Tuning a minibinder against a DUF3343 domain

The binder covered a patch of the DUF3343 domain-containing protein from Oceanirhabdus made of one face of a helix, neighboring strand residues and a long loop. This surface offered both hydrophobic side chains and polar groups, including exposed backbone. Every structure and binding effect described here was a computational prediction, not a measurement.

Target sequence: MDKIYLITFKNTHDAIKGESIANKKNVKVRVMPTPTKITKSCGISLEMNHENMLILKEEIKKEKMNINNIYLIKNGEYISSEIDNI

Starting binder, a helical protein of 85 residues: DEASLIRKVRVLAARFEEVMGDEELREEMLEDFKNNLRELLTMFLEKRGVEPDRSRIDDIVRRIVEEVAENPSVNLEDIVREVLQ

At the start, the binder's first helix lay across the target's Ile16, Glu19, Met32 to Thr34, Thr36, Gly43 and Ile44. Its second helix met the target's Thr12, His13, Ile16 and Gly43. All substitutions below were made in the binder, each candidate being built on the running best and compared with it.

The first candidate, Asn36Lys + Glu39Arg + Leu40Gln, was predicted to reduce affinity sharply. These second-helix positions had supplied hydrogen bonds to the target's Gly43 backbone and Thr12, and hydrophobic contact with its Thr12 and Ile16. The candidate could not be placed reliably on the target. Long, positive side chains may have been poor replacements for hydrogen-bond partners, but no single substitution could be blamed.

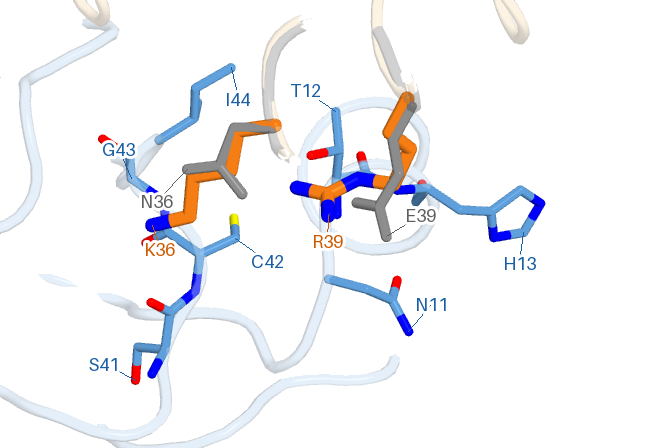
Asn36Lys and Glu39Arg laid onto the earlier pose near target Thr12, His13 and Gly43, with old side chains gray, new ones orange and target residues blue. The close-ups each come from a single predicted structure, whose polar contacts are dashed; the description keeps to bonds found in a majority of the models.

For Asp32Ser, the predicted result was a gain over the starting design. The aspartate, in the second helix, had only grazed the target's Ser41, whereas serine hydrogen-bonded to the backbone of target Lys40 and Ser41. A small hydroxyl that could both donate and accept probably suited this loop better than a carboxylate. This candidate became the running best.

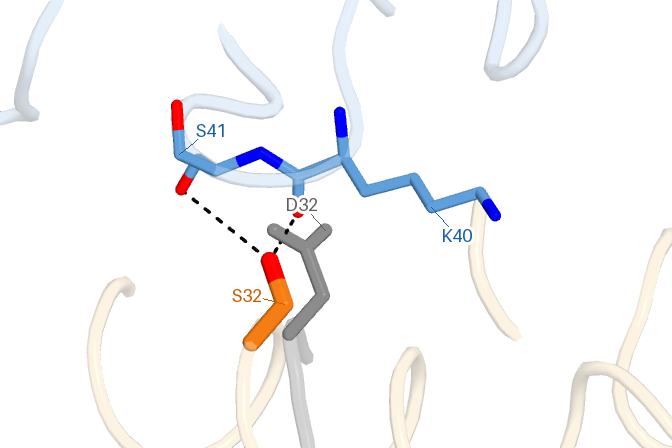
Asp32Ser beside target Lys40 and Ser41.

Glu28Trp + Glu39Ala greatly destabilized the modelled complex. In the second helix, Glu28 had formed a salt bridge with target Lys40, and tryptophan found no lasting partner. Alanine still touched target Thr12 but could not reproduce Glu39's hydrogen bonds to its side chain and backbone. Binder Val11 also lost target Met32. The missing polar links probably explained the setback.

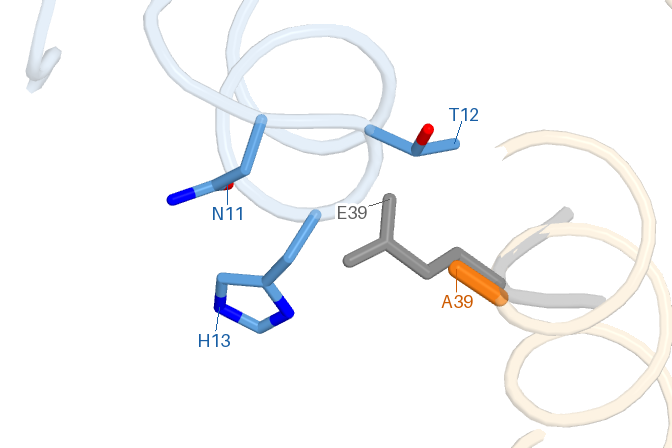
Glu39Ala near target Asn11, Thr12 and His13.

Lys8Tyr + Asn36Asp + Val74Glu was computed to enhance affinity. In the first helix, tyrosine kept lysine's contacts with target Ile16 and Ile44 and exchanged a salt bridge to target Glu19 for a hydrogen bond, while binder Arg7 picked up a salt bridge there. A ring tipped with a hydroxyl plausibly suited this hydrophobic patch with an acidic edge.

Asp36 kept the bond to the target's Gly43 backbone, gave up those to its Thr12 and Ser41, and rested against its Thr12 and Cys42. Binder Leu40 slipped away from target Ile16, and position 74, in the fourth helix, stayed off the interface. The credit could not be divided, and all three substitutions were carried forward.

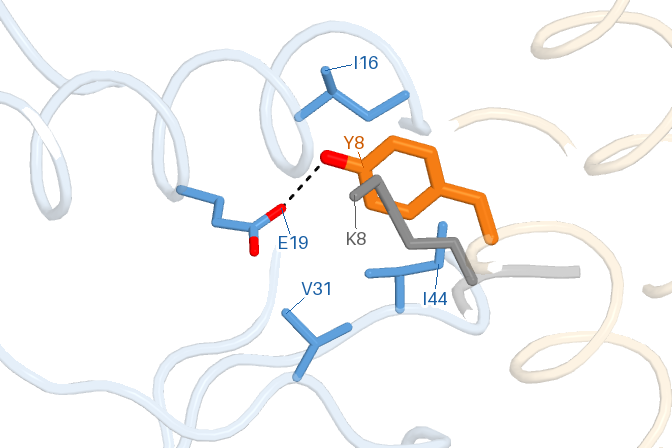
Lys8Tyr among target Ile16, Glu19, Val31 and Ile44.

With Tyr8Met + Val11Thr + Glu39Ile, predicted binding fell far below the running best. Met8 covered the same patch without hydrogen-bonding to target Glu19, and Thr11 brought a polar group against target Val31, Met32 and Pro33. Ile39 touched target Thr12 and His13 but lost the bonds to Thr12. Other contacts shifted, with binder Glu28 regaining its salt bridge and Val19 leaving target Thr36. Trading hydrogen bonds for hydrophobic contact seemed a poor exchange.

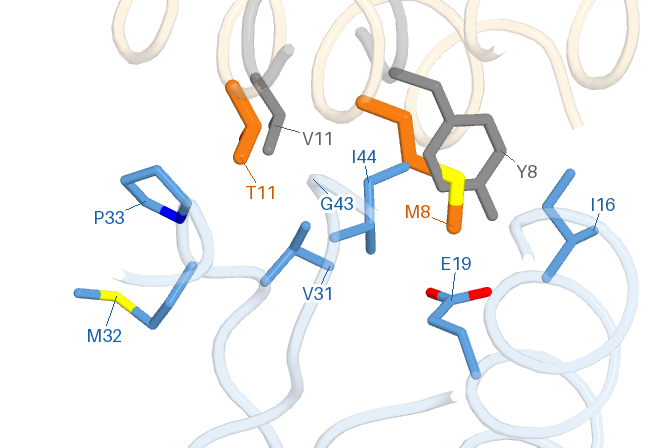
Val11Thr and Tyr8Met near target Ile16, Glu19, Met32, Pro33 and Ile44.

Arg7Asn + Arg15Lys + Leu40Phe was expected to destabilize the complex severely. Asn7, in the first helix, lost the salt bridge to target Glu19. Further along, Arg15 had lain against target Pro33, Thr34 and Gly43 and bonded to the backbone of Thr34 and Ile38; lysine merely touched Thr34. The charge was preserved, suggesting that arginine's broad guanidinium group mattered. Phe40's fuller contact with target Thr12 and Ile16 did not compensate.

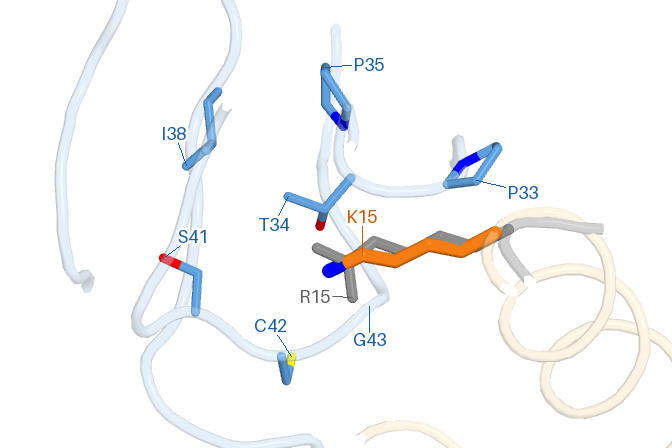
Arg15Lys beside target Pro33, Thr34, Ile38 and Gly43.

Leu12Met + Asp36Leu was a strongly affinity-reducing change in the prediction. Leu12, in the first helix, had sat against target Gly43 and Ile44, and Asp36 had bonded to that glycine's backbone. No dependable bound arrangement emerged. Leucine's side chain cannot hydrogen-bond, and methionine may have fitted the neighboring space less well.

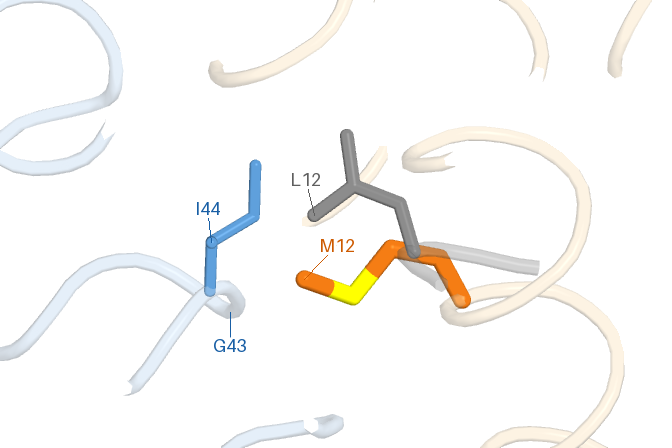
Leu12Met laid onto the earlier pose near target Gly43 and Ile44.

For Met43Ile, computed binding was roughly at parity with the running best. Methionine, in the second helix, had reached target His13 and Ile16, while the shorter isoleucine reached only His13. That lost contact apparently mattered little, and methionine stayed.

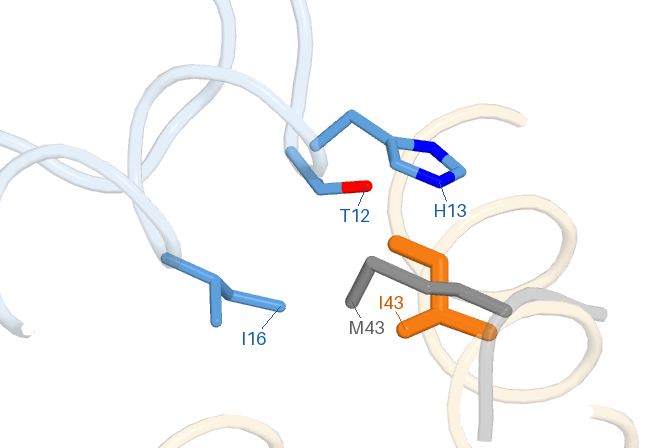
Met43Ile near target Thr12, His13 and Ile16.

Glu18Arg + Val19Tyr destabilized the predicted complex. Both positions lay in the first helix near target Thr36. Arg18 lost glutamate's faint contact, while Tyr19 kept valine's and added a hydrogen bond. However, binder Val11 lost target Met32, and Arg15 lost its bond to the target's Ile38 backbone. The new bond may have come at the expense of the fit nearby.

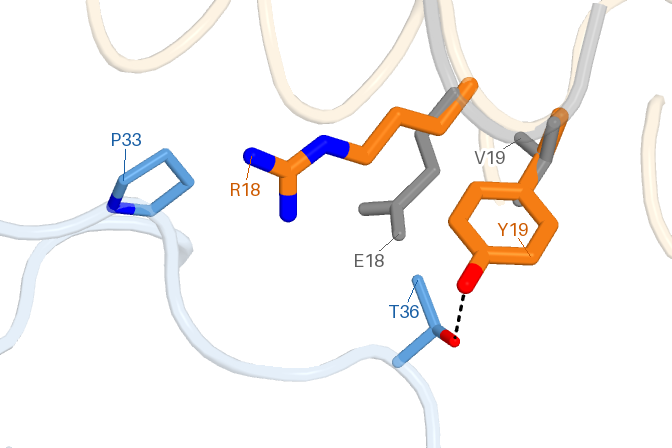
Val19Tyr and Glu18Arg near target Pro33 and Thr36.

Tyr8Phe + Glu18Val + Phe44Met was predicted to lower affinity. Phe8 kept target Ile16 and Ile44 and added Val31, but lacked the hydroxyl that had bonded to Glu19. Val18 settled against target Thr36, and Met44, in the second helix, lost a marginal contact with target Ile16. The result was consistent with a role for tyrosine's hydroxyl, without isolating it.

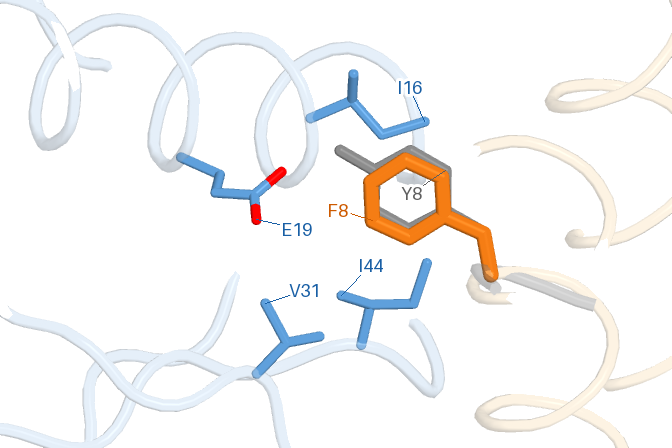
Tyr8Phe among target Ile16, Glu19, Val31 and Ile44.

Arg7Tyr + Val11Thr + Leu40Ala gave a modelled loss relative to the running best. Tyr7 abandoned the salt bridge with target Glu19 to lie against Val31 and bond to its backbone. Thr11 shifted from target Val31 toward Ile44, and Ala40, like leucine, only skimmed the target. Binder Arg15 again lost its bond to target Ile38. The new backbone bond apparently did not repay these disturbances.

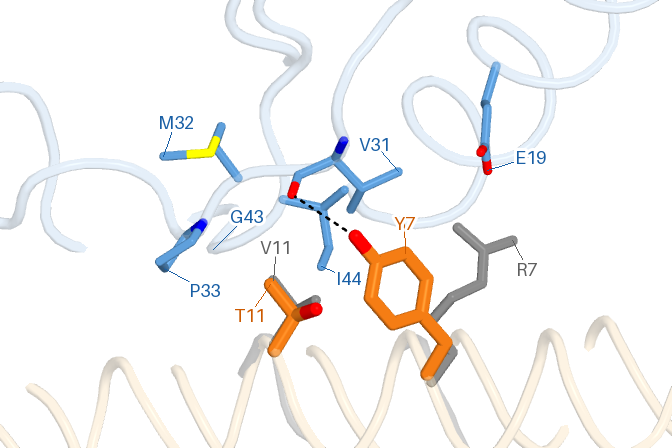
Val11Thr and Arg7Tyr near target Glu19, Val31, Met32, Pro33 and Ile44.

Asp1Ser + Pro72Arg stabilized the computed complex. Neither position, one at the amino terminus and one in a loop, held a steady contact with the target before or after, so the contacts did not explain the gain. Both substitutions entered the running best.

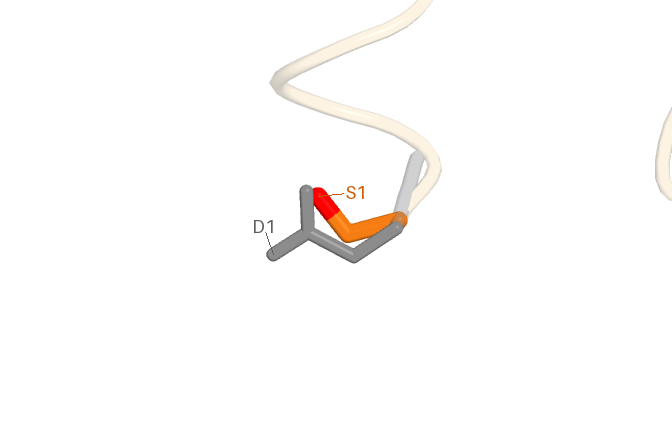
Asp1Ser, with no target residue close enough to be drawn.

Tyr8Leu + Ala14Ser + Arg15Tyr was expected to weaken binding greatly. Leu8 kept the hydrophobic contacts but lost the bond to target Glu19, and Ser14, in the first helix, moved into fuller contact with target Pro33. Tyr15 lay against target Thr34, Thr36 and Gly43 without arginine's backbone bonds, and binder Met29 left target Thr36. Filling the space was apparently not enough.

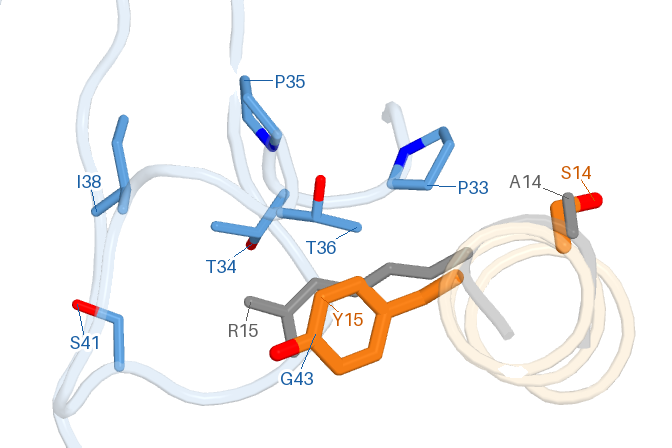
Arg15Tyr and Ala14Ser near target Pro33, Thr34, Thr36, Ile38 and Gly43.

Glu70Ala left predicted binding about level with the running best. This third-helix position had no steady target contact with either side chain, which fitted the neutral result. It was not kept.

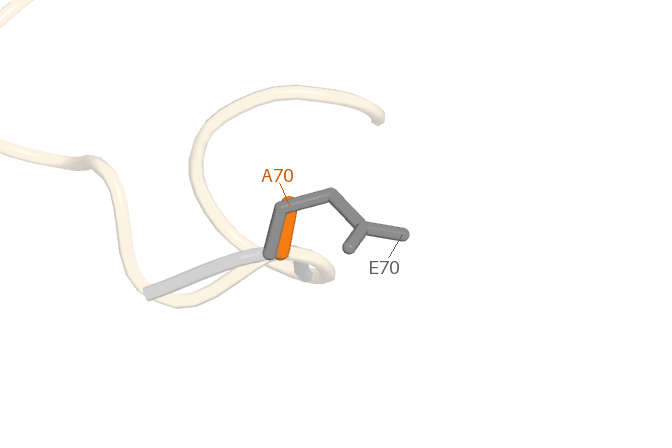
Glu70Ala, with no target residue near enough to be drawn.

Val11Trp + Leu12Ser + Met43Phe heavily destabilized the modelled complex. Val11 had rested on target Met32 and Pro33, Leu12 on target Gly43 and Ile44, and Met43 on target His13 and Ile16. The candidate had no trustworthy placement. Tryptophan may have crowded the interface while serine removed hydrophobic surface beside it.

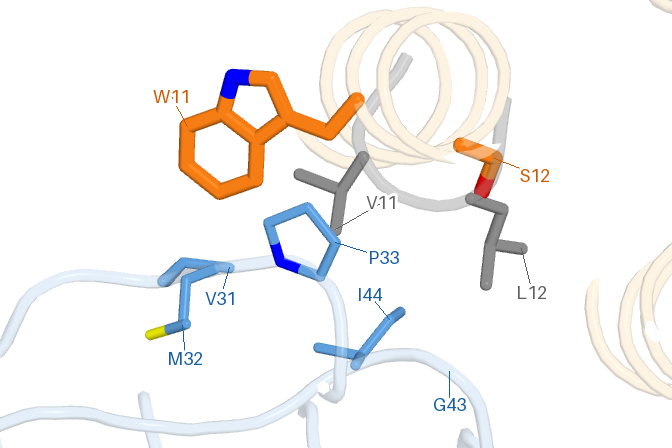
Val11Trp and Leu12Ser laid onto the earlier pose near target Met32, Pro33, Gly43 and Ile44.

Glu24Asp + Lys47Arg was predicted to be essentially affinity-neutral. Both second-helix substitutions preserved charge at positions without steady target contact, and Arg47 gained only a glancing touch on target Ile16. Neither was carried forward.

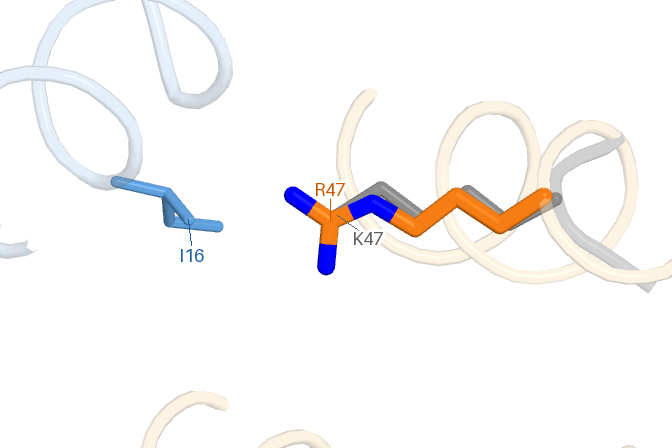
Lys47Arg near target Ile16.

For Arg10Leu + Met43Ile + Ser55Ala, the computed result was near parity with the running best. Positions 10 and 55, in the first and third helices, stayed clear of the target. Ile43 this time retained both target His13 and Ile16, and binder Glu39 added contact with target Thr12. Isoleucine again appeared tolerated, but the running best stood.

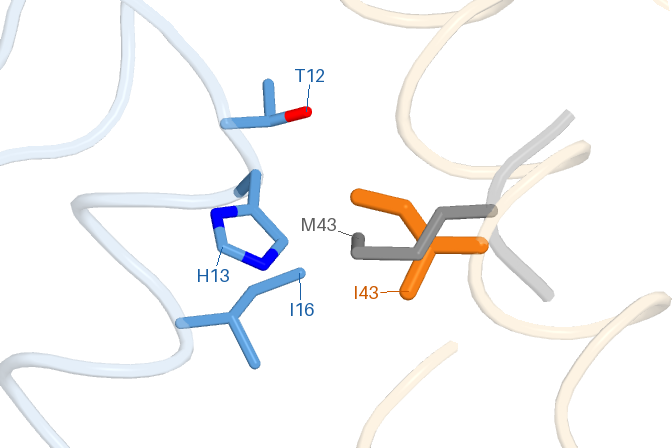
Met43Ile beside target Thr12, His13 and Ile16.

The best design overall carried Asp1Ser + Lys8Tyr + Asp32Ser + Asn36Asp + Pro72Arg + Val74Glu. It was predicted to bind far better than the start, with a confidently modelled interface.

Final binder: SEASLIRYVRVLAARFEEVMGDEELREEMLESFKNDLRELLTMFLEKRGVEPDRSRIDDIVRRIVEEVAENRSENLEDIVREVLQ

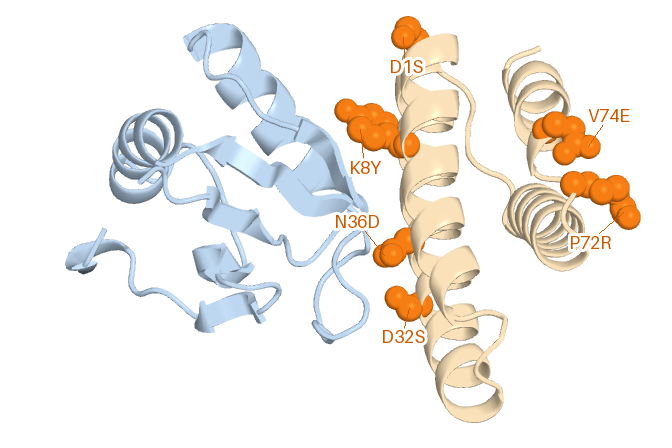
The whole final complex, with the target pale blue, the binder pale orange and side chains that differ from the start as orange spheres.

Against this target, the predictions favored modest hydrophobic side chains surrounded by well-placed hydrogen bonds. On the binder's first helix, that meant Val11 against target Met32 and Pro33, Leu12 against target Gly43 and Ile44, and Val19 against target Thr36. Tyr8 covered target Ile16 and Ile44 while joining Arg7 in engaging target Glu19, and Arg15 gripped the target's loop backbone. On the second helix, the predictions favored a small hydroxyl at 32, aspartate at 36 beside target Gly43, glutamate at 39 for target Thr12, and methionine or isoleucine at 43.

They disfavored giving up the polar groups at binder positions 7, 8, 15, 36 and 39, even for lysine at 15, as well as bulky rings at 11 or 19 and polar residues at 11 or 12. Those warnings all came from combined substitutions, so they applied more firmly to the pattern than to any single position.